The starting design was a 72-residue minibinder set against a YbgC/FadM family acyl-CoA thioesterase from Campylobacter. Computed predictions, not experiments, underlie every structure and outcome described here.

Target: MRIRIYYEDTDAGGIVYHSNYIKFCERARSEIVFKAGIKFSKDRHFVVTKLLANYIKPAVLGDILEVKTCLESIGKASLSLNQNIYRTESINQVLKDPELLFTAKITVGFMLYGKLGRLEPELVSLFSSKL

Starting binder: GEAVNLDELSDEQFKQLFENLFEGMEEIEEKLGISSDEIDEVVFKKNGKELTLEFYADEEKPPVYTKKFELN

Computed backbone of the complex, before any changes:
């Protein structure tokens, strides 16, 4: 998922405000779910239960970022993801290689009827039928 | 191996990933006599087009089963 950095994403110091990296990660996860055709409801959806973030280098106005979302593992009641954000383009400099700016380890739980549910074979099969 | 990048998977590759996950659970029951309920975590590792699934009954011990397949 590619993202342009605009003024609204930056703070008074001219760098991307730290919470926006988490927002970019959420949007990237949502795009994967939308592409897979998974139907949400208030009774059946995913929730983030843990997030460990590492802020490596700041993004600035005009940067193009890319969010990469990787599956690490599937547990009984959760998914473990790694989400990395790279600067791929900048208006102030020429980049030869993507530059790592941010990493996150994310644990995603499944909400079923207001409770954290197990990732049952039927739910995983639903993902397979949509793909 | 590296982690599986979900952003780059085709619909067929997503299906292939989950089909191999379920096949691995069946193979564990058939070959090892271990119930799939005893599997606590499945770790995904990628090396080029080859995916390795490591099935753990206990995350502090070696995997009880390993399955490899190639993404199409």

The binder's N-terminal loop ran along a target strand, with V4 and L6 making backbone hydrogen bonds to the target's L71 and T69. Its first strand paired further along, V42 with the target's I74 and F44 with E72. From its first helix, F18 rested on the target's I74, and F22 on P121 and V124. Each new design was made from the best so far, called the baseline, and compared with it.

The first design carried L6W, which lowered predicted binding. In the binder's N-terminal loop, leucine had bonded to the backbone of the target's T69 and lain against L71. With tryptophan, no reliable pose emerged. The indole may have been too bulky to fit beside the paired backbones, and L6 stayed.

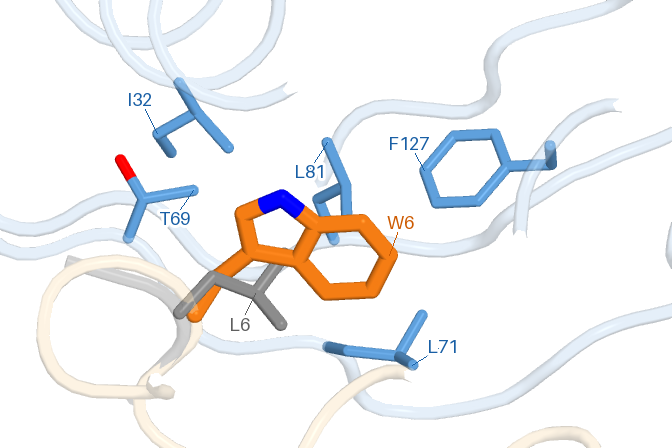
L6W beside the target's I32, T69 and L71, with the old side chain gray, the new one orange and target residues blue. Only one of the repeated predictions is pictured each time, with dashes for its possible hydrogen bonds; some don't hold up in repeat predictions, and the text doesn't count them.

The I28A variant outperformed the baseline in predicted binding. Neither isoleucine nor alanine at this position in the first helix kept steady contact with the target, so the contacts did not explain the gain. This design became the baseline.

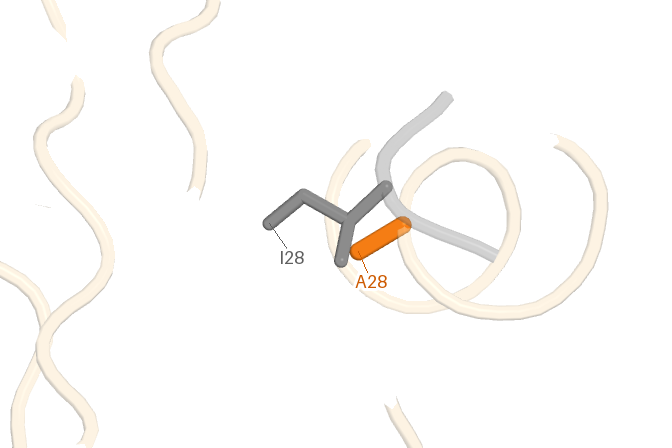
I28A, with no target residue near enough to draw.

The binder carrying D7N and D11K showed a large gain in predicted affinity. In the loop, N7 kept the hydrogen bond to the target's T69 backbone and added others to V67 and K35. In the helix, position 11 exchanged a salt bridge with the target's K130 for packing on A36. Elsewhere, the binder's N5, L17 and L21 met K68, L71 and I74, respectively. The helix may have settled more closely, though neither replacement could be credited alone. Both were kept.

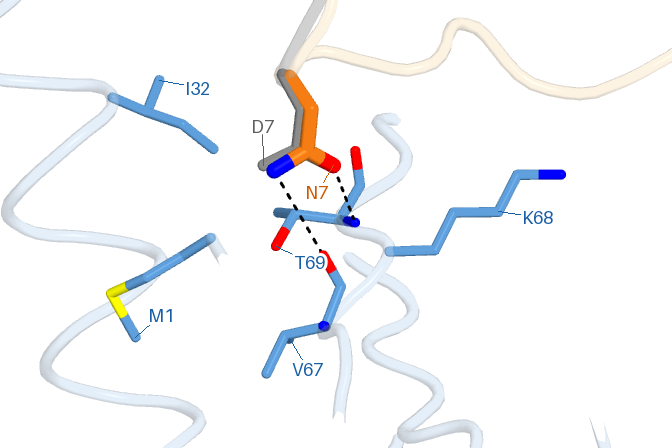
D7N among the target's I32, V67, K68 and T69.

Next, N5F sharply lowered predicted binding. Asparagine had lain against the target's K68, and phenylalanine reached C70 as well. However, the binder's N7 lost its backbone hydrogen bond to K35 while coming against I32. The ring perhaps shifted the loop at a cost that the added packing could not repay, so N5 remained.

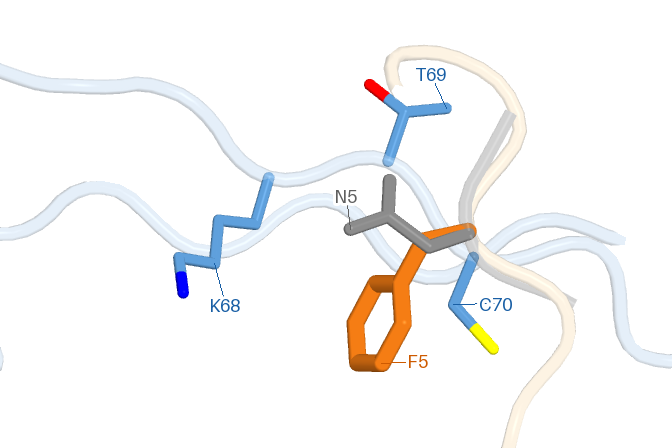
N5F beside the target's K68, T69 and C70.

The variant with F18I and E19Y, both in the first helix, fell short of the baseline in modelled binding. F18 had spanned the target's I74 and F127, whereas isoleucine reached only V124. Y19 lost the glutamate's contact with V124, and the binder's F22 left L119. A shorter, branched side chain at 18 plausibly filled this hydrophobic patch less well, but the effects were not separated. The pair was dropped.

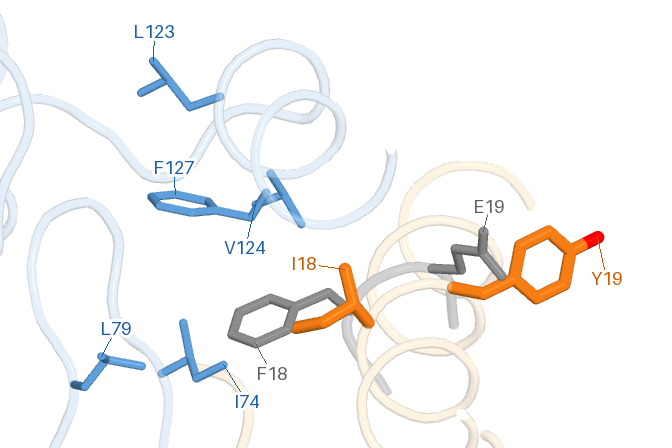
F18I and E19Y near the target's I74, L79, V124 and F127.

With A57V, the binder showed essentially no change in predicted affinity. This loop position had no lasting contact with the target as either residue, so the extra methyl groups had no evident partner. The baseline stood.

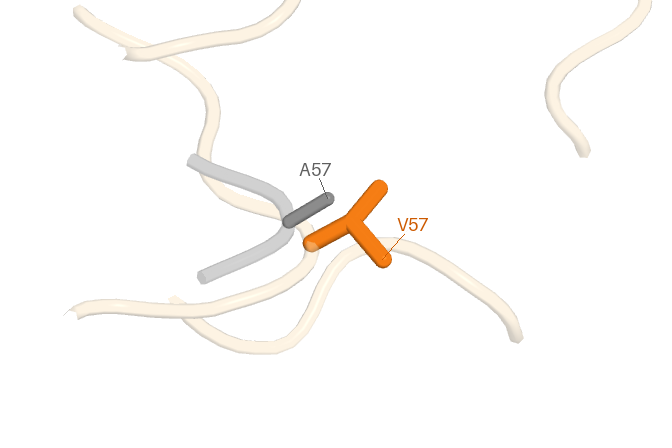
A57V, with no target residue close enough to show.

Likewise, E23K kept predicted binding steady. Although next to F22 in the helix, position 23 did not engage the target with either charge. The reversal was not retained.

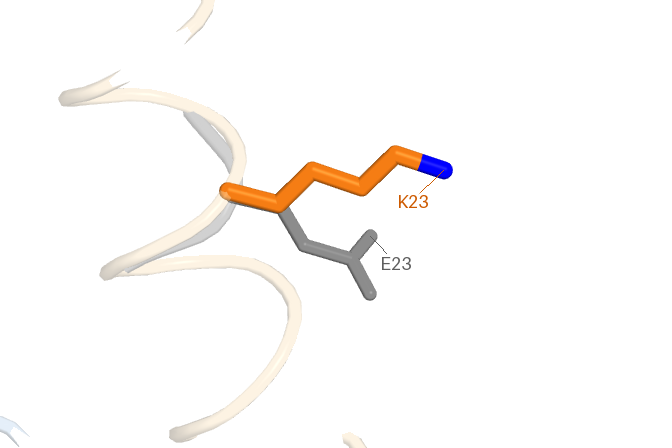
E23K, with no target residue within drawing range.

The K15F variant surpassed the baseline in computed binding. Lysine had rested on the target's V124, while phenylalanine reached from the binder's helix to A36, F127 and K130, and neighboring F14 gained I38. A ring probably suited this largely nonpolar surface better than a charged chain. The design became the baseline despite losing the binder's N7 bond to K35, L17 contact with L71 and F22 contact with L119.

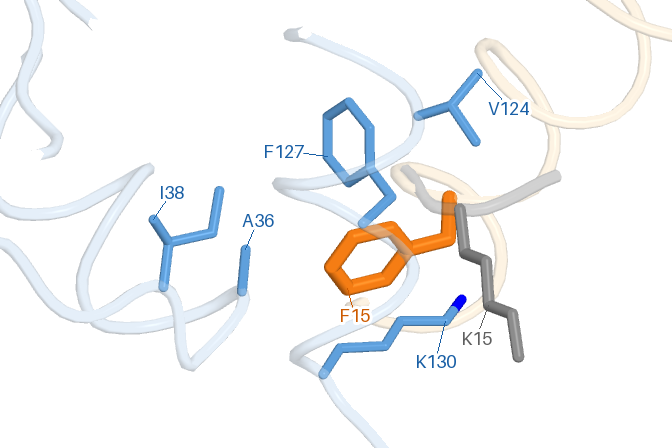
K15F among the target's A36, I38, V124, F127 and K130.

The binder carrying L6A suffered a large loss of predicted affinity. Alanine preserved the backbone bond to the target's T69 and still touched I32 and L71, but the binder's F14 and F15 lost I38 and A36, respectively. Small packing gains at V4 and F44 did not compensate. Together with the tryptophan result, this suggested a space fitted to leucine, whose bulk might also help position the helix. L6 was retained.

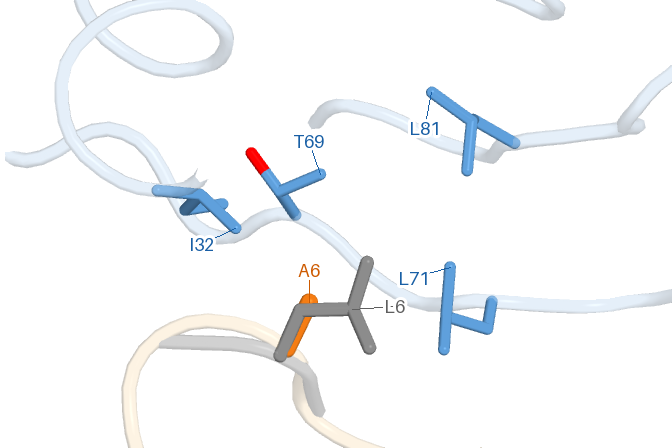
L6A facing the target's I32, T69, L71 and L81.

Combining V4L and L6V lowered predicted binding. Position 4 kept its backbone pairing with the target's L71. V6 still bonded to T69, but packed there instead of on I32 and L71. The F14 and F15 contacts lost with alanine vanished again, as did the binder's L9 backbone bond to K35. Valine's shorter reach was a likely cause, although V4L was not tested alone. Neither was kept.

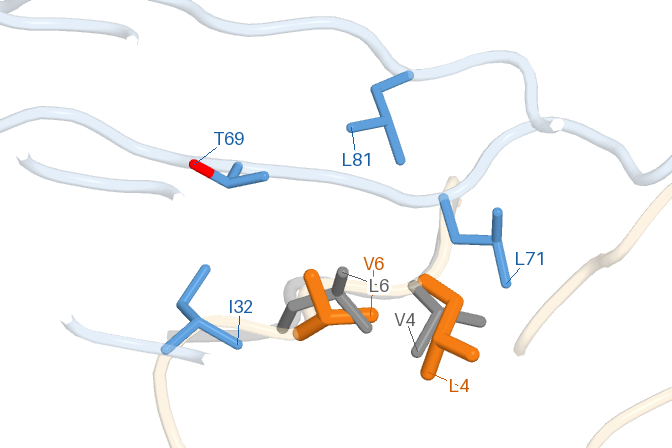
L6V and V4L near the target's I32, T69, L71 and L81.

The variant with N7D and V42S exceeded the baseline in predicted binding. The restored aspartate kept the hydrogen bond to the target's T69 backbone and packed on T69 and K68, whose positive charge may have suited it. In the binder's strand, S42 preserved the backbone pairing with I74. The binder's F18 gained L79 and F22 regained L119, while A3 and N5 lost packing and F44 lost its backbone bond to E72. Credit could not be divided, and both replacements entered the baseline.

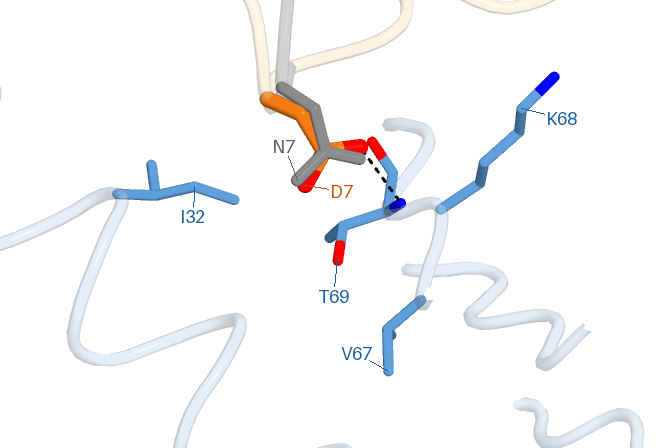
N7D beside the target's I32, V67, K68 and T69.

The binder carrying E8M showed about the same predicted affinity as the baseline. Both glutamate and methionine merely grazed the target's K35 from the loop, suggesting that this charge contributed little. The binder's E41 lost packing on S73 without apparent cost. E8 stayed.

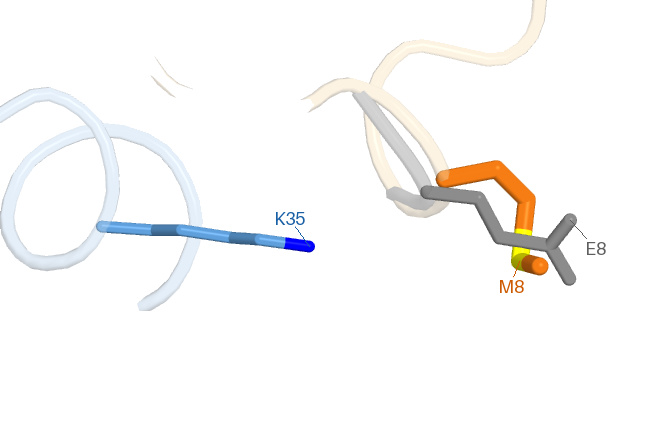
E8M near the target's K35.

K11Q also held predicted binding level. Glutamine kept the helix's packing on the target's A36 and added a hydrogen bond to its backbone, while the binder's E41 again lost packing on S73. A positive charge at 11 therefore seemed unnecessary, but the new bond brought no net benefit, and K11 remained.

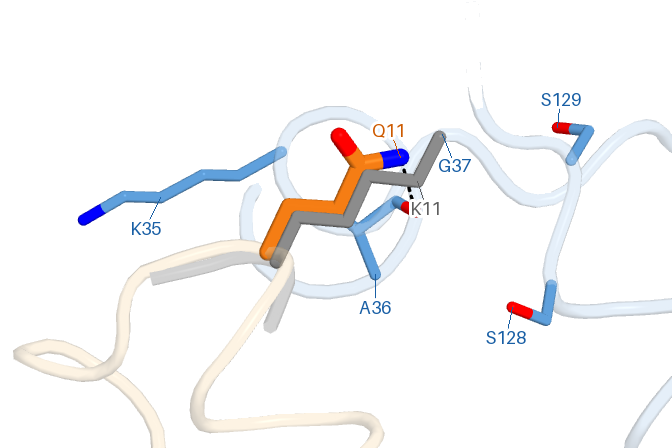
K11Q near the target's K35, A36, G37 and S128.

The variant with L17A and S42Q fell far below the baseline in predicted binding and had no dependable pose. In the baseline, helical L17 only brushed the target's L71, and S42 paired with I74. Removing leucine might have loosened the binder's fold, or glutamine might have crowded the strand pairing. The cause remained unresolved, and both were discarded.

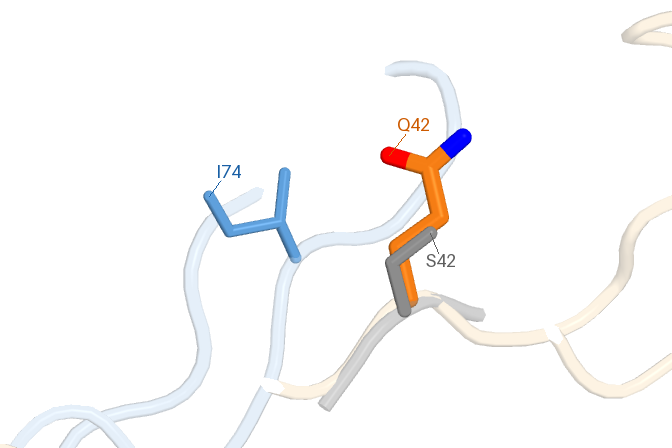
S42Q beside the target's I74, with the variant laid onto the earlier design's pose.

The binder carrying D37K and I39R, both in the loop before its first strand, showed a steep loss of predicted affinity. D37 had made a backbone hydrogen bond to the target's K76 and a salt bridge with R118, and lysine kept neither. R39 formed a salt bridge with E120, where isoleucine had only skimmed K76. Placing positive charges near K76 and R118 probably outweighed that gain. The baseline was unchanged.

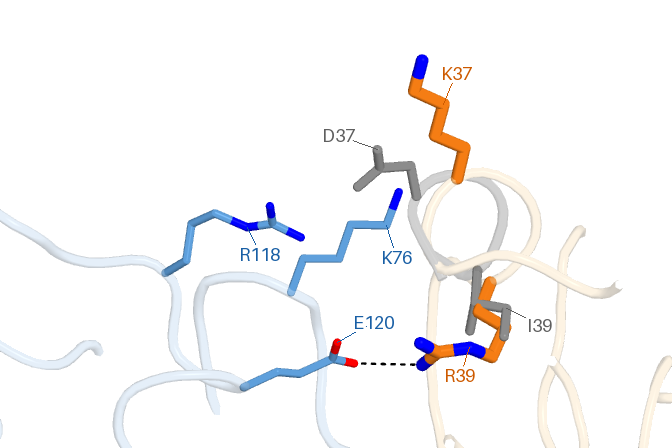
D37K and I39R facing the target's K76, R118 and E120.

Together, E8D and F22Y reduced predicted binding. Position 8 remained at the fringe of the target's K35. In the helix, Y22 kept phenylalanine's packing on L119, E120, P121 and V124 and added a hydrogen bond to the L119 backbone. The contacts did not account for the loss, though partly burying a hydroxyl can cost more than its bond returns. Neither replacement was kept.

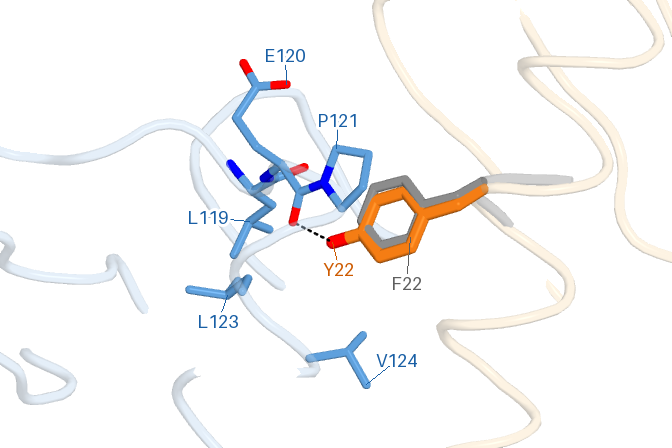
F22Y against the target's L119, E120, P121 and V124.

The variant with L6R and F22P trailed the baseline badly in modelled binding and yielded no trustworthy pose. Arginine put a charge where leucine had met the target's I32 and L71. Proline removed the ring that had covered P121 and V124 and could also have distorted the helix. Either might have sufficed, and both were dropped.

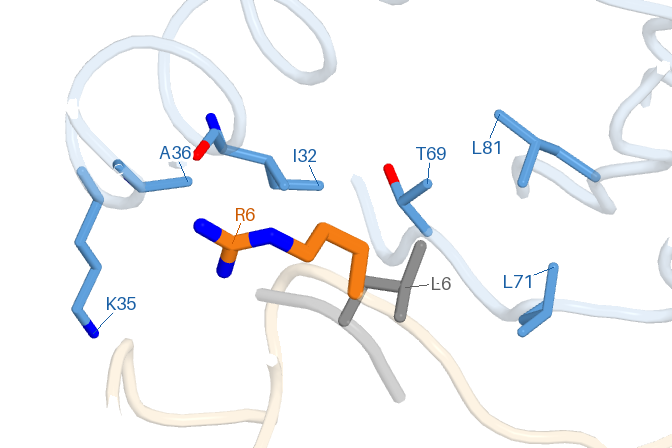
L6R near the target's I32, T69 and L71, with the variant superimposed on the earlier design's pose.

With E41A, the binder showed no appreciable change in predicted affinity. Glutamate in the first strand had packed on and hydrogen-bonded to the target's S73, whereas alanine only just reached I74. That polar contact appeared dispensable, but removing it offered no advantage, so E41 stayed.

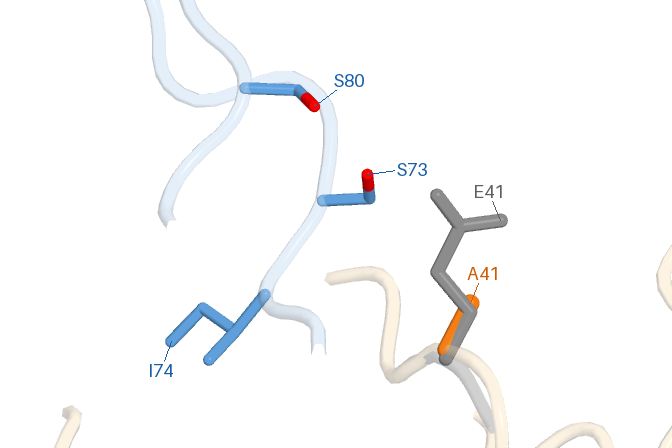
E41A near the target's S73, I74 and S80.

The best design overall was thus the one reached with N7D and V42S. It differed from the start by D11K, K15F, I28A and V42S, position 7 having returned to aspartate. It had a confidently modelled interface and was predicted to bind far better than the starting design.

Final binder: GEAVNLDELSKEQFFQLFENLFEGMEEAEEKLGISSDEIDESVFKKNGKELTLEFYADEEKPPVYTKKFELN

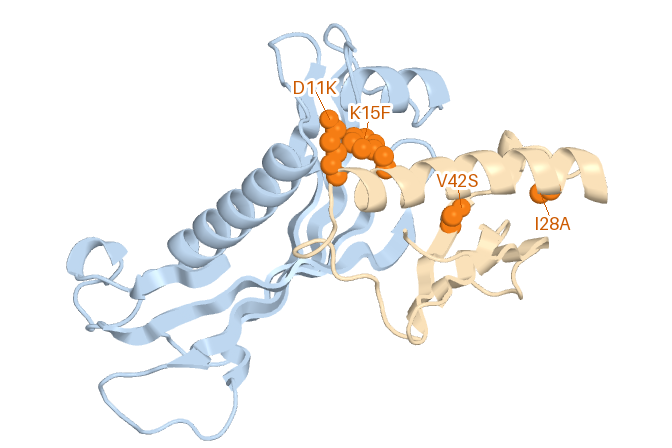
The final complex, with the target pale blue, the binder pale orange and side chains differing from the start as orange spheres.

For this target, the predictions favored backbone pairing supported by well-fitted hydrophobic side chains. Binder positions 4, 6 and 42 paired with the target's L71, T69 and I74, with serine serving at 42 and F44 packing alongside. Position 6 did best as leucine, against the target's I32 and L71. On the helix, phenylalanines at 14, 15, 18 and 22 covered the surface running from the target's A36 and I38 to I74, L119 and V124. Acidic residues at 7, 37 and 40 lay by the target's K68, R118 and K76, and position 11 accepted lysine or glutamine against A36.

The predictions argued against resizing L6 or putting a ring at 5. Less certainly, because the replacements came in pairs, they disfavored changing F18 or F22, placing positive charges at 37 and 39, and combining alanine at 17 with glutamine at 42. An added hydrogen bond or salt bridge did not by itself ensure better predicted binding.